Nanobody variants against a polymerase nucleotidyl transferase domain-containing protein from Oscillatoriophycideae

Target sequence: MIIKLTEFKNKGYQALVKYSKILNSIGWNIMEVVVVNSKEDIFEQLRKHQKTIEGYGVRRCGLFGSFRRGEATENSDIDLLVEFKPELKTFMNFMDLCFFFDDLFGRKVDVLTPESLSPIFGHKILAEVEYVSFWGKF

Starting nanobody, numbered sequentially along the chain: EVQLVESGGGLVQPGRSLTLSCAASGFTLENNIAGWYRQAPGKQRELVAAILDDETQYADSVKGRFTISRDNAKNSIYLQMNSLRPEDTALYYCAALRKRGGKTTQYWGQGTQVTVSS

The predicted pose of the binder on its target:
Amino acid sequence: MIIKLTEFKNKGYQALVKYSKILNSIGWNIMEVVVVNSKEDIFEQLRKHQKTIEGYGVRRCGLFGSFRRGEATENSDIDLLVEFKPELKTFMNFMDLCFFFDDLFGRKVDVLTPESLSPIFGHKILAEVEYVSFWGKF
Amino acid sequence: EVQLVESGGGLVQPGRSLTLSCAASGFTLENNIAGWYRQAPGKQRELVAAILDDETQYADSVKGRFTISRDNAKNSIYLQMNSLRPEDTALYYCAALRKRGGKTTQYWGQGTQVTVSS
Repeated sequence: MIIKLTEFKNKGYQALVKYSKILNSIGWNIMEVVVVNSKEDIFEQLRKHQKTIEGYGVRRCGLFGSFRRGEATENSDIDLLVEFKPELKTFMNFMDLCFFFDDLFGRKVDVLTPESLSPIFGHKILAEVEYVSFWGKF
Repeated sequence: EVQLVESGGGLVQPGRSLTLSCAASGFTLENNIAGWYRQAPGKQRELVAAILDDETQYADSVKGRFTISRDNAKNSIYLQMNSLRPEDTALYYCAALRKRGGKTTQYWGQGTQVTVSS
């Protein structure tokens, strides 16, 4: 029996992991959970879903934090900086995008916009961020 | 521990009304985006209503029939659903985005079933 992990997305991260282990132990296959271990894994998924992400109004997307620096562990968050087209920057689009990333990666995704950056620490994020290659350029 | 707990679901006849409630604990809904998703069997999840401060936004399918509101004193949001239709039948989830120190964290409730049946 094949069950998509999206059927459990409303249970929270820890419950989702617990249920997936239980379901696999009784022969249910959990599909569409993407395990990422590196910056390259994250970029691959962002490119794969670029059309969907652009549908939320995203102009470009970048990675920062421990995954960008090669310091990520099993418990590390994914840290994304997202730029919206100004006319599509609505809080419904932002909310939908955040929950889409939550579903996609199956771990905590922290989503920032340039407008939300700390005046004190935002420059460090901007200096570190690596944008997805070829996003919207071709 | 952060929790979002929905209540108010049930079985209602078409044309009737229902109010869903969602109480938050472990963080404050004020100044955070919160909203209601729904998912019917075999359908994709749909964000039907969201609120941030005094601003509300709605999916086209529910505009004019549903109203989201927030009560900061009770740390709760509500969904008033009027003129209910069979196609509104779904599991309804409270959802919120919590901001802390510039980071955004997503939270879900467990869901409350709404069934609209003639």

All structures and effects on binding described here are a prediction model's presumably reasonable guesses, and none was measured.

1. The first mutant combined A95W and Y107I in CDR3, and computed binding went down sharply. Binder Ala95 had rested against target Phe99, which binder Tyr107 only grazed, and after the swaps the nanobody could not be placed reliably. An indole probably did not fit where a methyl group had been, although the two swaps were not tested separately.

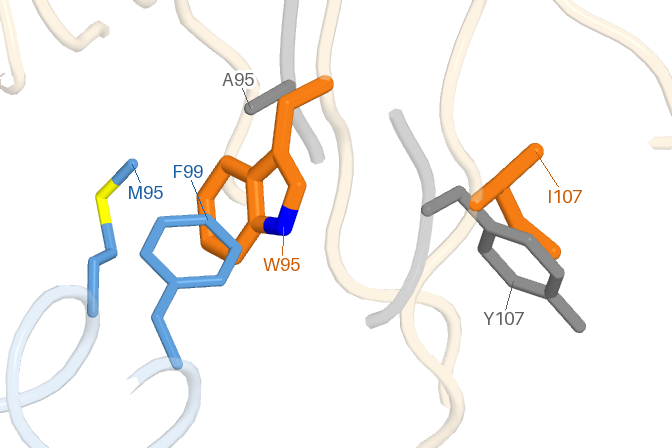
A95W and Y107I near target Met95 and Phe99, with old side chains in gray, new ones in orange and target residues in blue. Only one of the repeated predictions is pictured each time, with dashes for its possible hydrogen bonds; the description keeps to bonds found in a majority of the models.

2. I33Y, in CDR1, was predicted to destabilize the complex severely. The isoleucine had lain against target Phe91 and Met95, a hydrophobic patch on a helix, whereas the tyrosine mutant had no dependable binding mode. The longer, rigid ring and its hydroxyl may have been too much for that space.

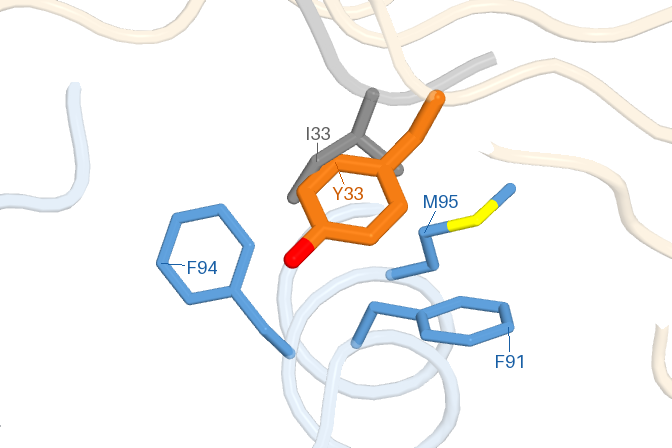
I33Y beside target Phe91, Phe94 and Met95.

3. For E55R, in CDR2, the predicted effect was positive, and this mutant became the parent for the next swaps. Glutamate and arginine both leaned on target Phe91, and the charge reversal brought no new salt bridge. Elsewhere, binder Thr105 lost its contact with target Lys108. These contacts did not explain the gain.

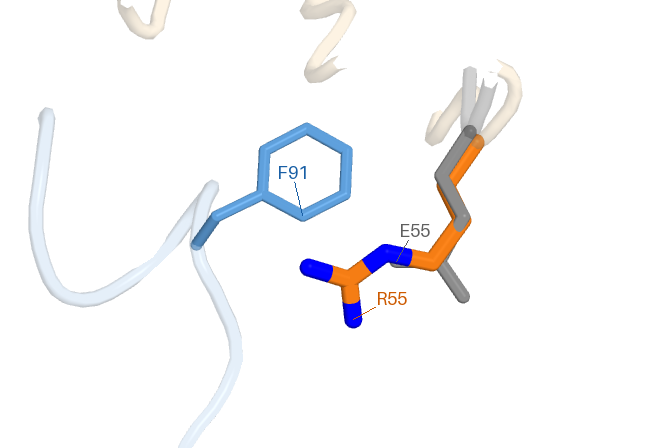
E55R next to target Phe91.

4. With K99Q in CDR3, computed binding went down. The lysine had brushed target Ser116, while the glutamine brushed target Phe94, and binder Tyr37 picked up a contact with target Met95. Neither side chain at binder position 99 had a firm partner here, so the reason for the loss was unclear.

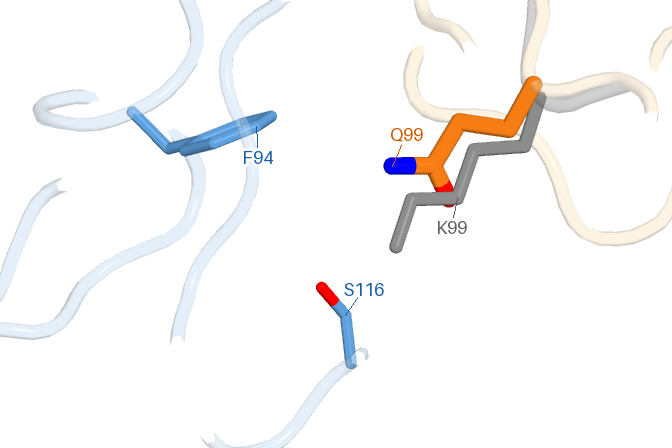
K99Q with target Phe94 and Ser116.

5. R55W, back in CDR2, had a strongly negative predicted effect. The parent's arginine had lain against target Phe91, but with tryptophan no convincing complex formed. Since both glutamate and arginine had been accommodated, this site seemed to accept a flexible chain more readily than a broad ring, despite its aromatic neighbour.

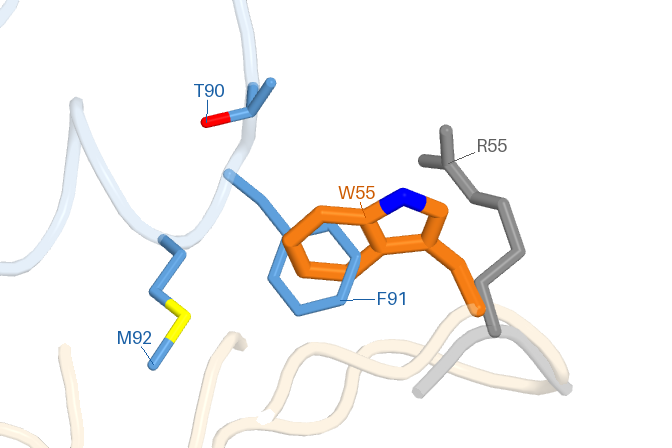
R55W laid onto the parent's pose, near target Thr90, Phe91 and Met92.

6. Two CDR3 swaps, L97F and G102I, were together predicted to destabilize the complex greatly. Binder Leu97 had nestled among target Phe94, Met95, Cys98 and Phe99, while binder Gly102 had only skimmed target Asp110 and Leu112. The mutant could not be docked with confidence. The phenylalanine might have overfilled its site, or the isoleucine might have restricted a loop that needed glycine's flexibility.

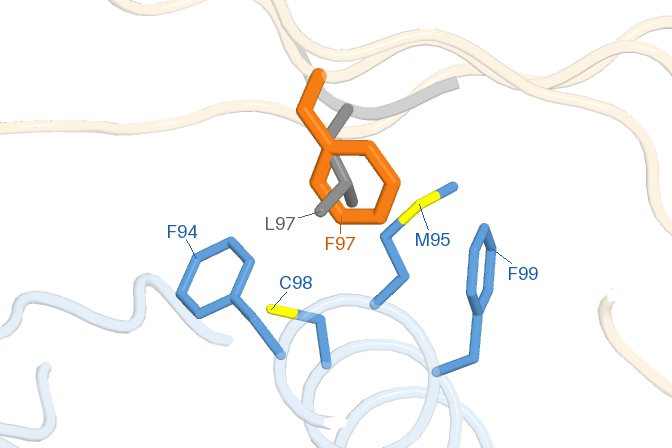
L97F among target Phe94, Met95, Cys98 and Phe99.

7. Y58L, in CDR2, left computed binding about level, and the parent kept its tyrosine. Both side chains made only glancing contact with target Met92, which suggested that the ring contributed little to the interface.

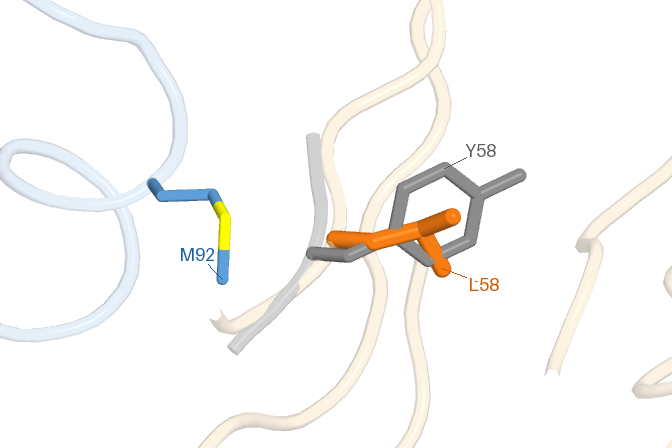
Y58L near target Met92.

8. The predicted effect of A50S, also in CDR2, was negative. Serine still touched target Phe91, as alanine had, but the nanobody shifted. Binder Tyr37 gained contacts with target Phe91 and Met95 and a hydrogen bond to the target's Met92 backbone. Meanwhile binder Ile33 and Leu47 both came away from target Met95, and Leu47 also left target Asp96. A hydroxyl on this greasy surface plausibly disturbed more packing than the new contacts repaid.

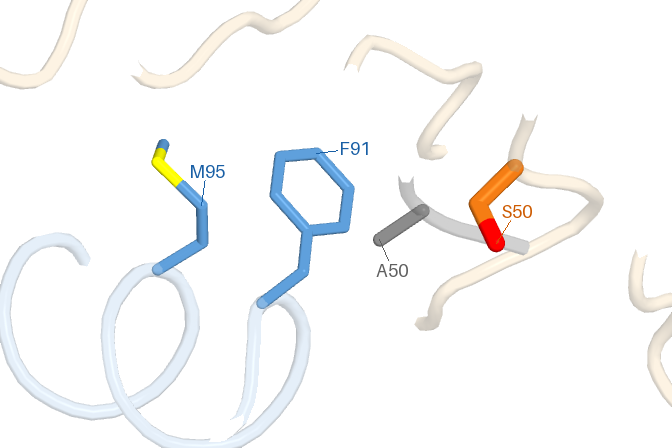
A50S beside target Phe91 and Met95.

9. G35F, in CDR1, sent computed binding far down. The glycine had only just reached target Met95, and with phenylalanine there was no trustworthy arrangement of the two proteins. That light contact probably did not signal a cavity waiting to be filled, as the lack of a side chain may have been what let the target helix come close.

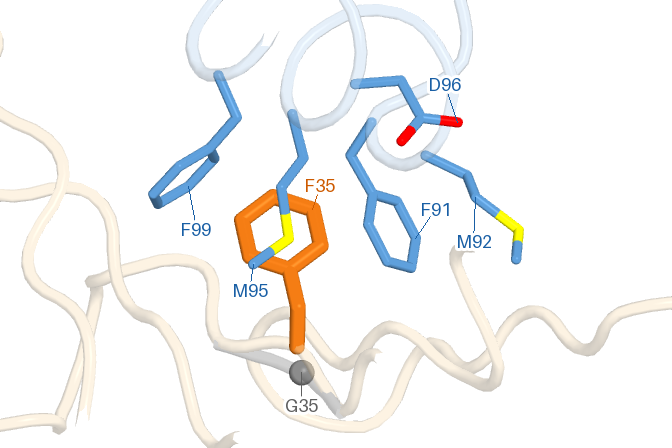
G35F laid onto the parent's pose, with target Phe91, Met92, Met95, Asp96 and Phe99.

10. The CDR3 swap Q106K was predicted to stabilize the complex, and it joined E55R in the parent. The glutamine had lain along target Cys98, Phe99 and Asp102, with a hydrogen bond to the Cys98 backbone. Lysine kept that packing, bonded instead to the backbone of target Val109, and added a salt bridge to target Asp102. It likely suited the site because its methylenes could cover the nonpolar surface while its amine reached the acid.

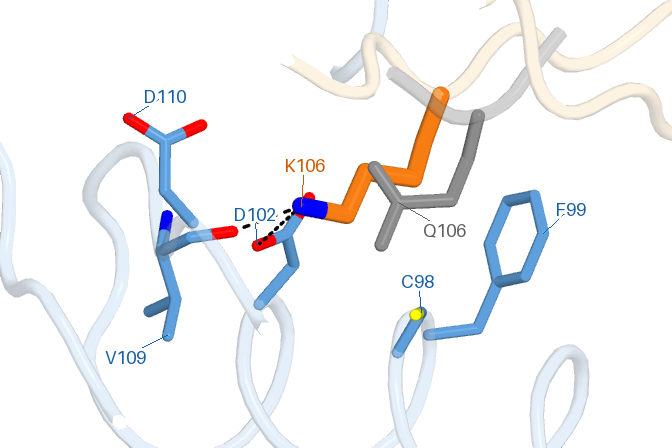
Q106K among target Cys98, Phe99, Asp102, Val109 and Asp110.

11. With L97V in CDR3, computed binding went up, and the swap was carried forward. Valine retained leucine's contacts with target Met95, Cys98 and Phe99 but gave up target Phe94, which binder Ile33 now touched. Binder Thr104 also gained a backbone hydrogen bond to target Asp110 and a hydrogen bond to the backbone of target Val111. The shorter side chain apparently let CDR3 settle more closely against this target strand.

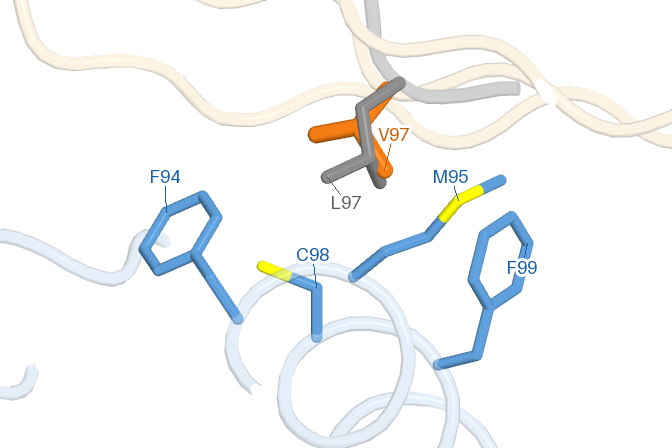
L97V with target Phe94, Met95, Cys98 and Phe99.

12. V97Y and K106Y put two tyrosines into CDR3, and the predicted effect was heavily negative. In the parent, Val97 and Lys106 had both pressed on target Cys98 and Phe99, and the lysine had also held target Asp102 and the Val109 backbone. No reliable complex emerged for the mutant. Crowding by either ring and removal of the positive charge were plausible causes that this pair could not distinguish.

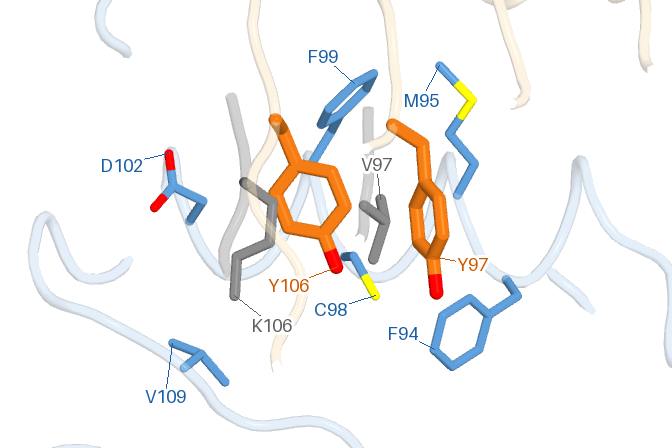
V97Y and K106Y near target Phe94, Met95, Cys98, Phe99, Asp102 and Val109.

13. R55E in CDR2 and K99Q in CDR3 were jointly predicted to stabilize the complex, and both passed into the parent. The restored Glu55 lay against target Phe91 just as arginine had. Binder Lys99 had by now been hydrogen-bonded to target Ser116, whereas glutamine bonded to the backbone of target Val111, and binder Thr104 gained packing against target Asp110. The result ran against mutants 3 and 4, so context evidently mattered. With Val97 and Lys106 in place, the loop may have brought glutamine within reach of the strand, but neither swap could be credited alone.

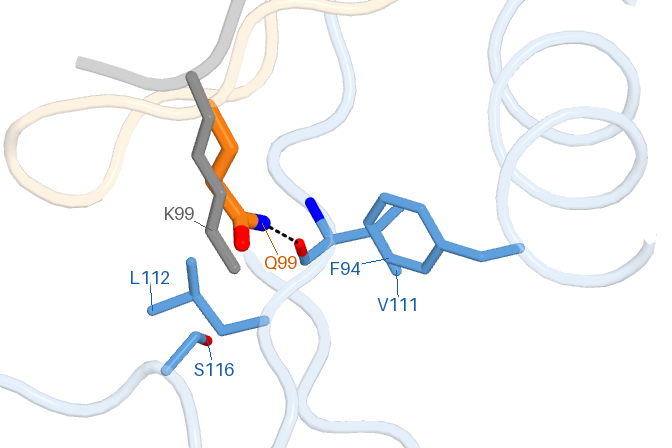
K99Q beside target Phe94, Val111, Leu112 and Ser116.

14. For D53N, in CDR2, the predicted effect was neutral, and the swap was not kept. Neither aspartate nor asparagine made lasting contact with the target. Arg45 in the binder's framework gained a hydrogen bond to the backbone of target Phe99, with no evident benefit.

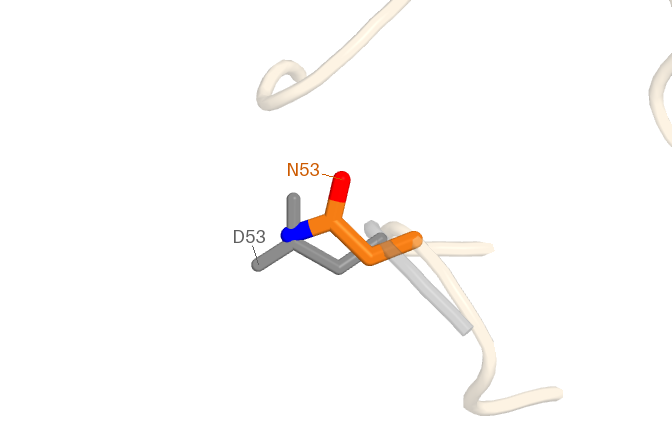
D53N, with no target residue close enough to be drawn.

15. When Y58N in CDR2 was paired with T104D in CDR3, computed binding went down. Binder position 58 still only grazed target Met92. Binder Asp104 preserved threonine's hydrogen bonds to target Asp110 and Val111, but lost contact with target Cys98 and put a negative charge beside Asp110. Binder Val97 also parted from target Met95, and binder Lys106 no longer packed against target Asp102. Repulsion between the two aspartates was a reasonable suspect, though a contribution from Y58N could not be excluded.

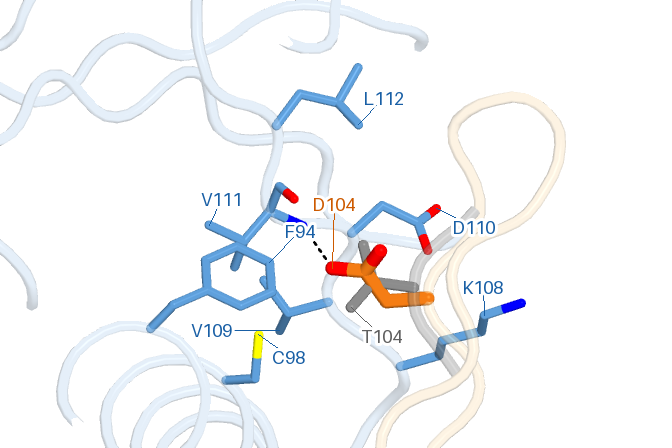
T104D with target Phe94, Cys98 and the stretch from Lys108 to Leu112.

16. N31G, in CDR1, was predicted neither to stabilize nor to destabilize the complex appreciably, so the parent stood. Neither residue engaged the target steadily. The hydrogen bond from binder Arg45 to the backbone of target Phe99 appeared again, and again made no obvious difference.

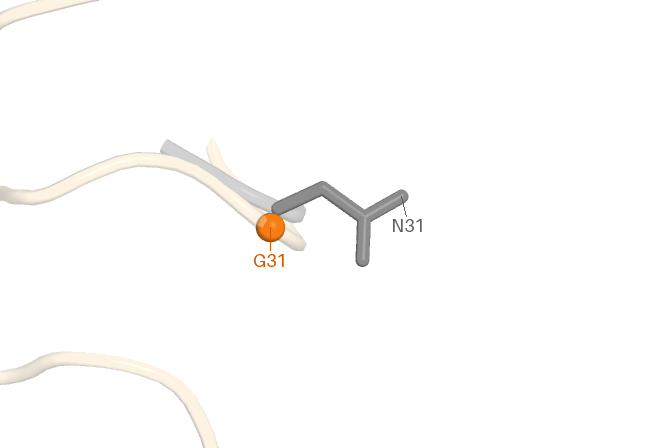
N31G, with no target residue near enough to show.

17. The CDR3 swap T104Y had a large negative predicted effect. Threonine had touched target Cys98 and Asp110 and hydrogen-bonded to Asp110 and the Val111 backbone. Tyrosine traded all of this for a contact with target Phe94, and the nanobody moved. Binder Tyr37 reached target Met95, but binder Val97 left target Cys98, binder Gln99 lost its bond to target Val111, and binder Lys103 lost its salt bridge to target Asp77. The ring probably pried CDR3 off the strand.

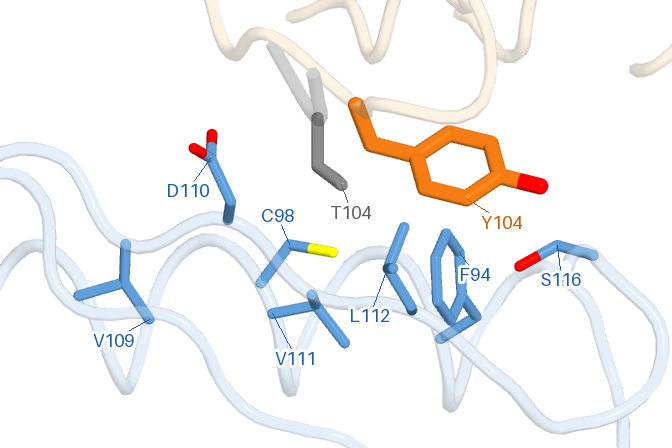
T104Y near target Phe94, Cys98, Asp110, Val111 and Ser116.

18. After K103S, in CDR3, computed binding was essentially unchanged, and the parent was retained. The lysine had formed salt bridges with target Asp77 and Asp110 and rested against the latter, while serine made a hydrogen bond to target Lys108. Either the new bond compensated, or the salt bridges were worth little, as is common when they are exposed to water.

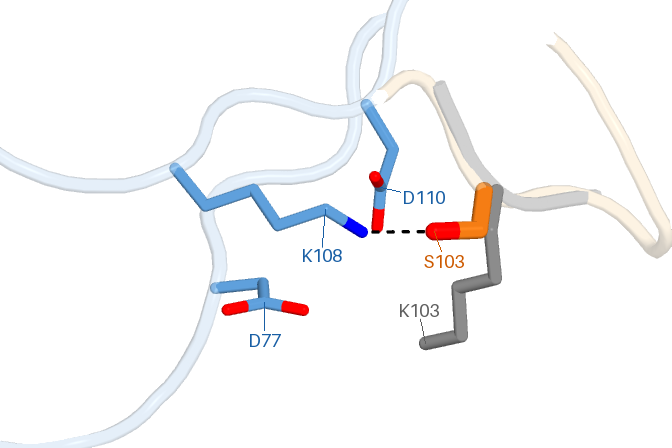
K103S with target Asp77, Lys108 and Asp110.

The highest-ranked design was mutant 13, which differed from the start by L97V, K99Q and Q106K, position 55 having returned to glutamate. Its computed binding was far above that of the starting nanobody, and its interface was predicted with confidence.

Final nanobody: EVQLVESGGGLVQPGRSLTLSCAASGFTLENNIAGWYRQAPGKQRELVAAILDDETQYADSVKGRFTISRDNAKNSIYLQMNSLRPEDTALYYCAAVRQRGGKTTKYWGQGTQVTVSS

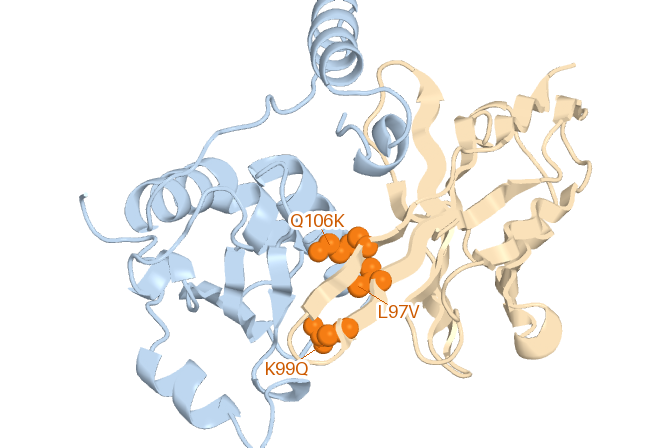
The whole final complex, with the target in pale blue, the binder in pale orange and the side chains that differ from the start as orange spheres.

The predictions favored a binder that covered the target's hydrophobic helical face, from Phe91 to Phe99, with compact nonpolar side chains. Binder Ile33, Leu47, Ala50, Leu52, Ala95 and Val97 did much of this, with valine preferred over leucine at 97. Binder Gln57 and the framework residues Tyr37 and Trp108 added packing, although they were never varied. The helix's acidic residues took polar partners: binder Tyr37 met target Asp96, binder Arg45 met target Asp103, and binder Lys106, which outranked glutamine, met target Asp102.

Along the target strand from Val109 to Val111, the models favored hydrogen bonds from CDR3, supplied by Lys106, a small, uncharged Thr104 and Gln99. That glutamine was favored only in the company of Glu55, Val97 and Lys106. Binder positions 31, 53, 58 and 103 each tolerated the single swap tried.

The main thing to avoid was added bulk. Every mutant that introduced an aromatic ring, alone at binder position 33, 35, 55 or 104, or within a pair of swaps at 95, 97 or 106, was predicted to bind far more weakly. The predictions also argued against a hydroxyl at binder position 50 and, less certainly, against an acid at 104 beside target Asp110.